Scientist: What is the target?

Colleague: A DUF3795 domain-containing protein, possibly just one domain of it.

Scientist: And the site? Here are the sequences.

Target: MKAKVTRPGAMAMKRELVAPCGMNCNLCSWVVDPSKPGCLGCRPRGRGCIHKKGLCRKLAKQEIDFCYKCDQFPCASLLLVEKRYVKTHNYSFVENLDYIRRRGMPAFLRRETKRYSCPSCAKLLTVHSDICPHCRQRHNRKERR

Starting minibinder: QSFFENLLIMDLDEQMDYVADHVQEKMFEVMNALDLSSKEQRKLIEEMSKIQDKIIDIFEERIKIQDALNN

Colleague: The site combines a helical stretch of the target, including Leu80, Lys83, Arg84 and His89, with nearby Trp30 and loops bearing Lys36, Pro37, Lys53 and Leu55. The binder meets it mainly through its second and third helices. All structures and binding changes here are computed by a model, not measured.

Scientist: What do Asp13→Gln and Gln24→Phe do, in the binder's second helix?

Colleague: Predicted binding is about the same. Gln13 gains hydrogen bonds to the target's Arg141 and Asp130 backbone, while Phe24 keeps contact with target Leu80 but cannot hydrogen-bond to Ser77. Gain and loss may cancel. The starting design remains the parent.

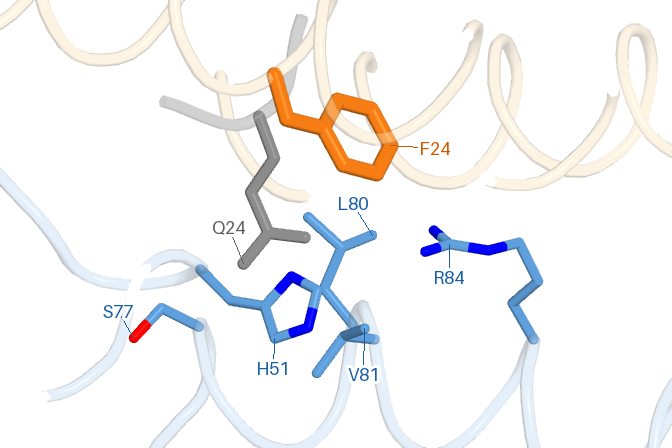
Gln24→Phe near target Ser77, Leu80 and Arg84, with the old side chain gray, the new one orange and target residues blue. Only one of the repeated predictions is pictured each time, with dashes for its possible hydrogen bonds; the text counts only contacts that most of the models share.

Scientist: And Ile9→Thr with Glu25→Met?

Colleague: The mutant ranks level with the parent, which stays. In the first helix, position 9 trades nonpolar contact with target Trp30 and Pro37 for a backbone hydrogen bond to Lys36. Met25 lies against target Lys53, as the glutamate does.

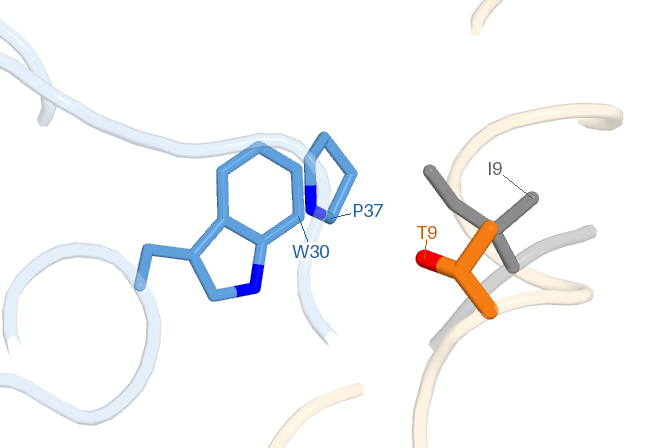
Ile9→Thr beside target Trp30 and Pro37.

Scientist: What about Asp17→Asn and Gln52→Met?

Colleague: The modelled interaction hardly changes, so neither is kept. Asn17 replaces a salt bridge to target Arg84 with hydrogen bonds to Arg84, Tyr85 and His128. Met52, in the third helix, loses the hydrogen bonds to target Arg84 and the Leu80 backbone. The new bonds may offset the losses.

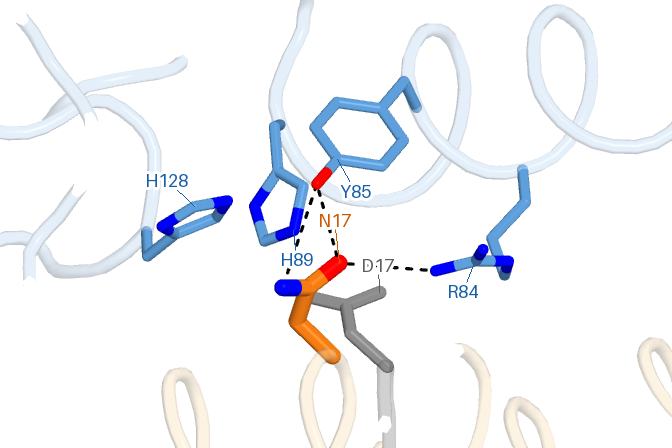
Asp17→Asn among target Arg84, Tyr85, His89 and His128.

Scientist: How do Glu14→Lys and Asp53→Tyr fare?

Colleague: Predicted binding is far weaker, and the model cannot place this mutant reliably. In the parent, Glu14 forms a salt bridge with target Lys36, and Asp53 with target Lys83. Reversing one charge and removing the other plausibly spoils that pairing.

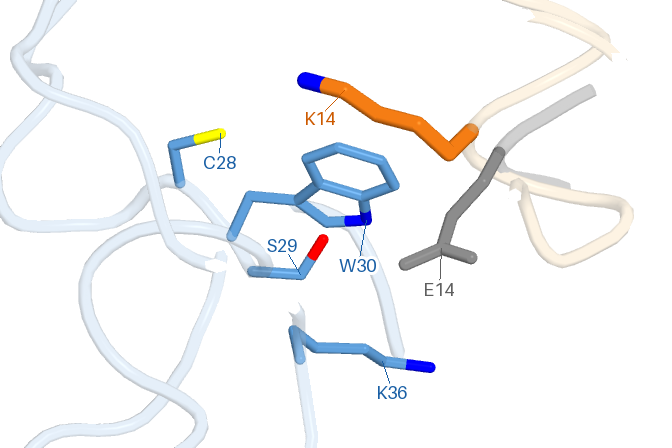
Glu14→Lys near target Ser29, Trp30 and Lys36.

Scientist: Asp17→Gly together with Asp57→Ile?

Colleague: That ranks far worse, with no dependable bound structure. Glycine removes the side chain that engages target Arg84, Tyr85 and His89, and it tends to loosen helices. Asp57 only grazes target Lys87, so I suspect position 17, though the pair doesn't isolate it.

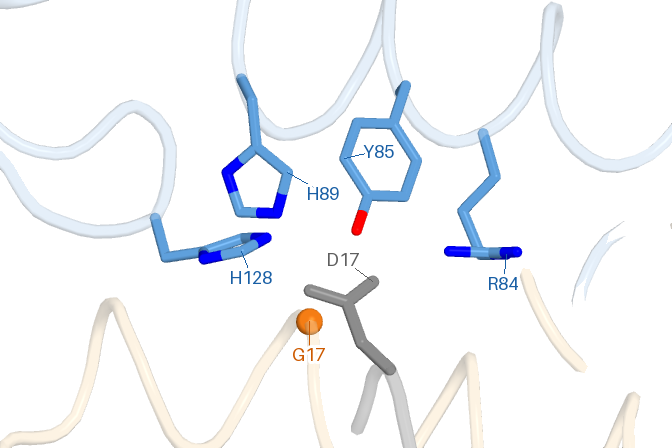
Asp17→Gly near target Arg84, Tyr85 and His89.

Scientist: What happens with Ala20→Tyr and Asp21→Trp?

Colleague: This mutant is much less likely to bind, by the model, and its placement is uncertain. The parent's Ala20 touches target Arg84, and Asp21 forms a salt bridge with it. The aromatics remove that charge pair and may crowd the arginine.

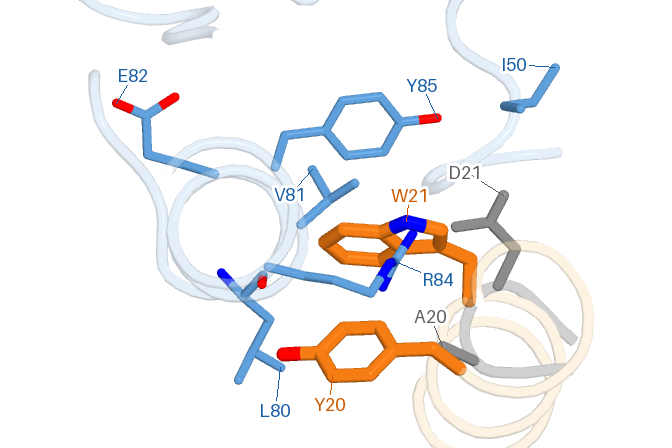
Ala20→Tyr and Asp21→Trp laid onto the parent's pose, near target Leu80, Arg84 and Tyr85.

Scientist: And Asp13→Asn with Ala20→Ile?

Colleague: Predicted binding is stronger, and this becomes the parent. Ile20 still rests against target Arg84, perhaps covering its nonpolar stem better than alanine. Asn13 only brushes target His128 and Arg141. The contacts change too little to say which substitution helps.

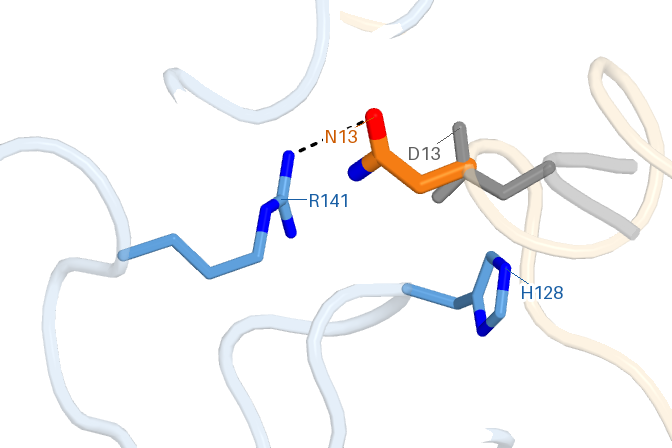
Asp13→Asn beside target His128 and Arg141.

Scientist: What of Tyr18→His and Asp57→Glu?

Colleague: The ranking holds about steady, and the parent stays. His18 lightly touches target Trp30, where the tyrosine has no lasting contact, and Glu57 loses a faint contact with target Lys87. Both positions seem peripheral here.

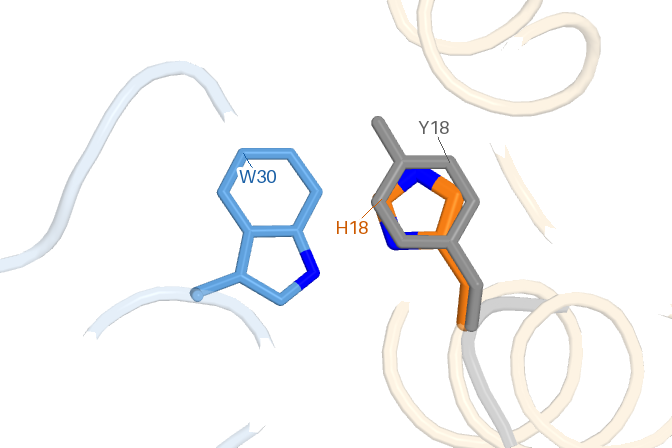
Tyr18→His near target Trp30.

Scientist: How about Ile9→Gly and Ala33→Phe?

Colleague: The modelled interaction gets stronger, making this the new parent. Gly9 gives up most of the isoleucine's contact with target Lys36 and Pro37, but the binder's Met10 now reaches both, and its Asn6 moves from target Trp30 to Pro37. Glycine may let this stretch settle differently. Position 33, in the second helix, stays clear of the target, so contacts cannot explain any contribution from it.

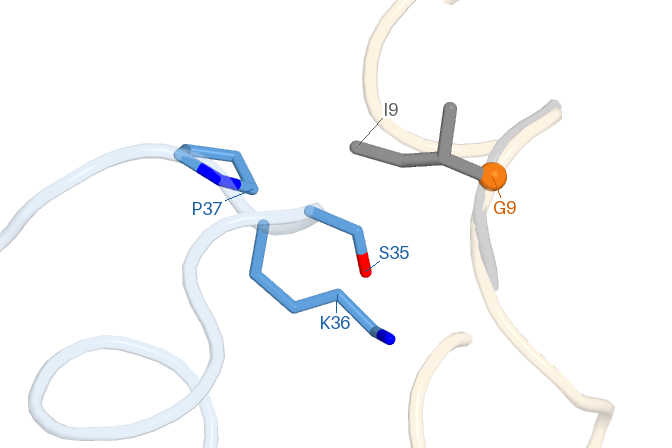
Ile9→Gly beside target Ser35, Lys36 and Pro37.

Scientist: What follows from Glu25→Lys and Ser49→Ala?

Colleague: The pair is computed to be unfavorable. Lys25 largely loses contact with target Lys53, possibly through charge repulsion, which neutral methionine would have avoided. Ala49, in the third helix, lacks the hydroxyl that hydrogen-bonds to target Lys83. Either could account for it.

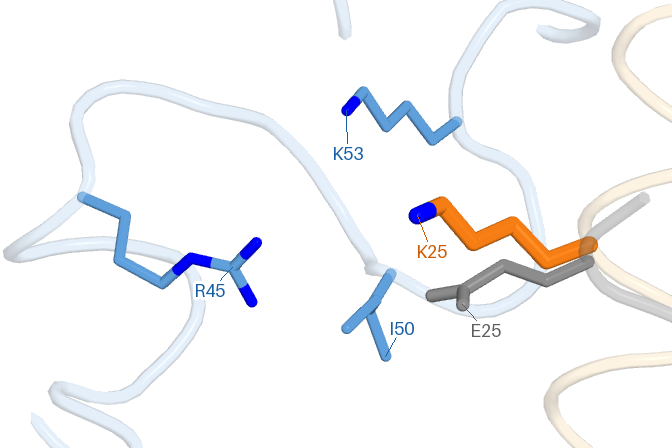
Glu25→Lys near target Arg45, Ile50 and Lys53.

Scientist: And Asn13→Lys with Asp17→Asn?

Colleague: Predicted binding is weaker. The parent's Asn13 now hydrogen-bonds to target Arg141, whereas Lys13 turns to target Thr88 and His89. Asn17 keeps hydrogen bonds but loses the salt bridge to target Arg84. Since Asn17 is tolerated in the earlier pairing, the lysine or the combined charge shift may be responsible. The binder's Asn6 and Met10 also lose their contacts on the target's Lys36–Pro37 loop.

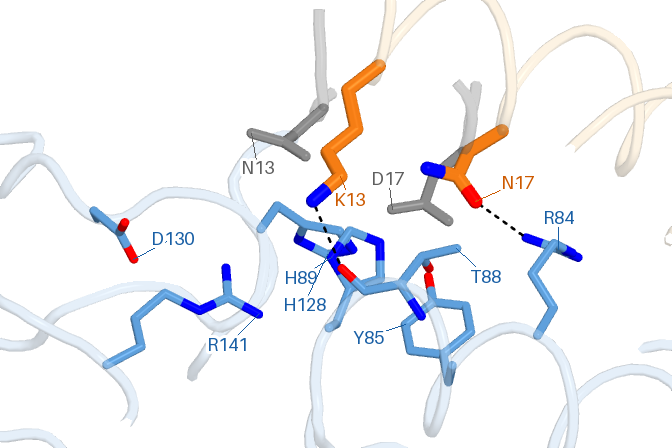
Asn13→Lys and Asp17→Asn among target Arg84, Thr88, His89 and Arg141.

Scientist: What about Gln1→Pro and Ile63→Lys?

Colleague: There is no real change in predicted binding, so neither is kept. The binder's first residue and position 63, late in the third helix, have no lasting target contact before or after. Its Asn13 loses the hydrogen bond to target Arg141 at no evident cost.

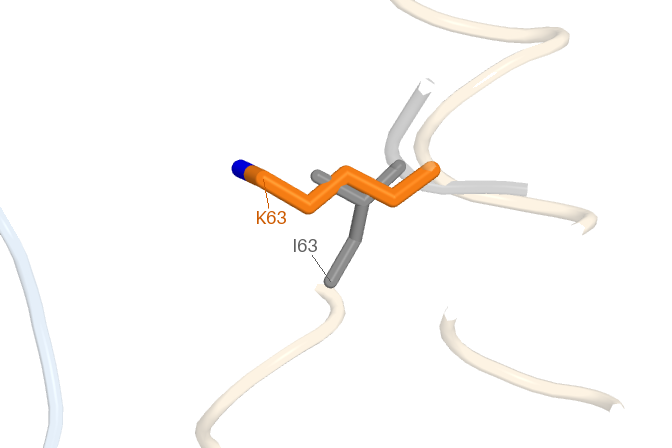
Ile63→Lys, with no target residue close enough to draw.

Scientist: Gln41→Arg and Glu60→Phe, both in the third helix?

Colleague: That mutant ranks worse. Arg41 loses the glutamine's contact with target Leu55. Phe60 leans on target Thr88 but removes a negative charge near target Lys87 and Lys142. The Lys36–Pro37 loop contacts slip again, a distant effect these substitutions don't readily explain.

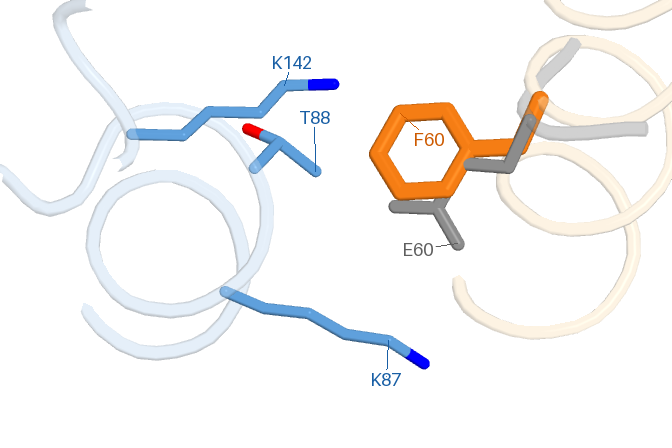
Glu60→Phe near target Lys87, Thr88 and Lys142.

Scientist: What do Asn13→Asp and Glu29→Ser give?

Colleague: By the model, this one is less likely to bind. Asp13 gains a salt bridge to target Arg141, but Ser29 loses the parent's bridge to target Lys53, and the same loop contacts disappear. The new charge pair apparently doesn't make up for the losses.

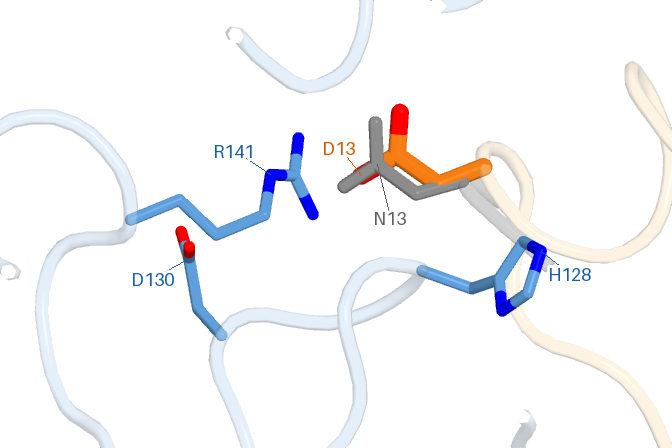
Asn13→Asp near target His128, Asp130 and Arg141.

Scientist: And Asp17→His with Gln24→Trp?

Colleague: The modelled interaction gets far weaker. His17 hydrogen-bonds to target Arg84 and His89 but forms no salt bridge. Trp24 still touches target Leu80 but drops the parent's hydrogen bond to Arg84. The binder shifts and loses those loop contacts too. Asn17 and Phe24 are each tolerated in earlier mutants, so the added bulk may matter more than the lost bonds.

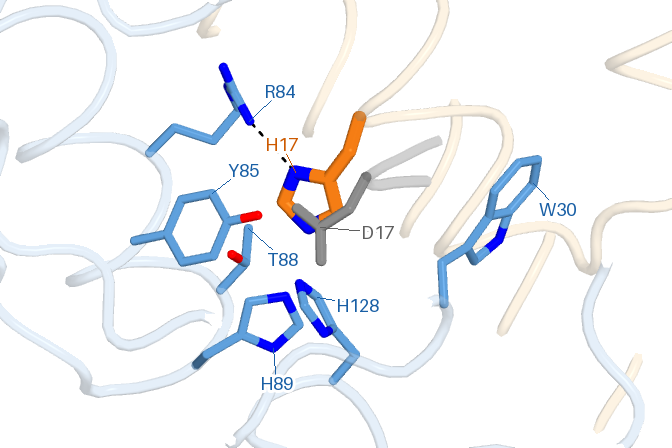
Asp17→His among target Arg84, Tyr85, His89 and His128.

Scientist: How do Asn6→Gln and Ile63→Lys compare?

Colleague: Predicted binding is essentially unchanged, and the parent stays. Gln6 touches target Pro37 just as asparagine does. Lys63 comes near the like-charged target Arg141 without an apparent penalty.

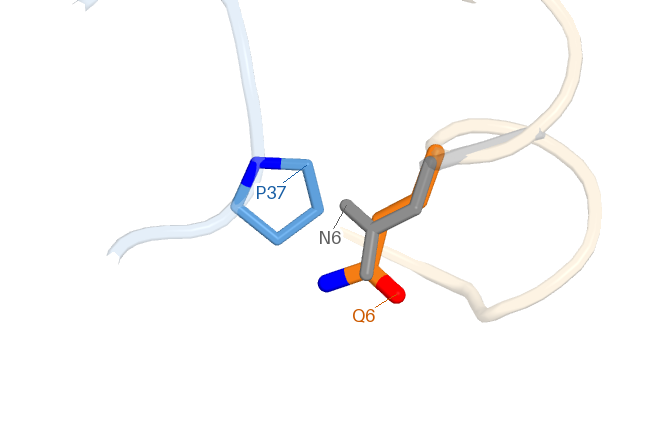
Asn6→Gln beside target Pro37.

Scientist: Which design is best overall?

Colleague: The one carrying Ile9→Gly, Asp13→Asn, Ala20→Ile and Ala33→Phe. It ranks better than the start, and its interface is predicted with confidence.

Its sequence: QSFFENLLGMDLNEQMDYVIDHVQEKMFEVMNFLDLSSKEQRKLIEEMSKIQDKIIDIFEERIKIQDALNN

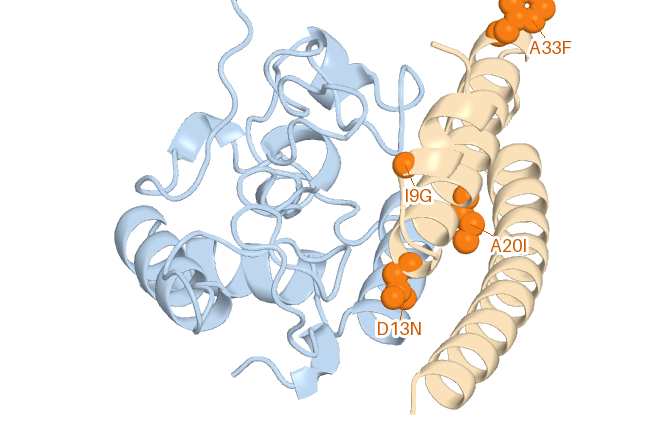
The final complex, with the target pale blue, the binder pale orange and side chains that differ from the start as orange spheres.

Scientist: So what does this target want from a binder?

Colleague: The predictions favor acidic side chains facing its basic ones: binder Asp17 and Asp21 at target Arg84, Glu14 at Lys36, Glu29 at Lys53 and Asp53 at Lys83. Around those, binder Ser49 hydrogen-bonds to target Lys83, and Gln24 and Gln52 to Arg84, though both glutamines can be replaced in some pairings.

Nonpolar contact comes from binder Phe28, Met31, Ile45 and Met48 over the target's Leu55 and Leu80 patch, with Ile20 and Ile56 against Arg84. The favored design also has neutral Asn13 by target Arg141, and a small residue at 9 that may help Met10 reach the Lys36–Pro37 loop.

The predictions argue against lysine at binder positions 13, 14 or 25, glycine or histidine at 17, and large rings crowded around target Arg84. Because every substitution comes paired with another, each of these preferences remains an inference.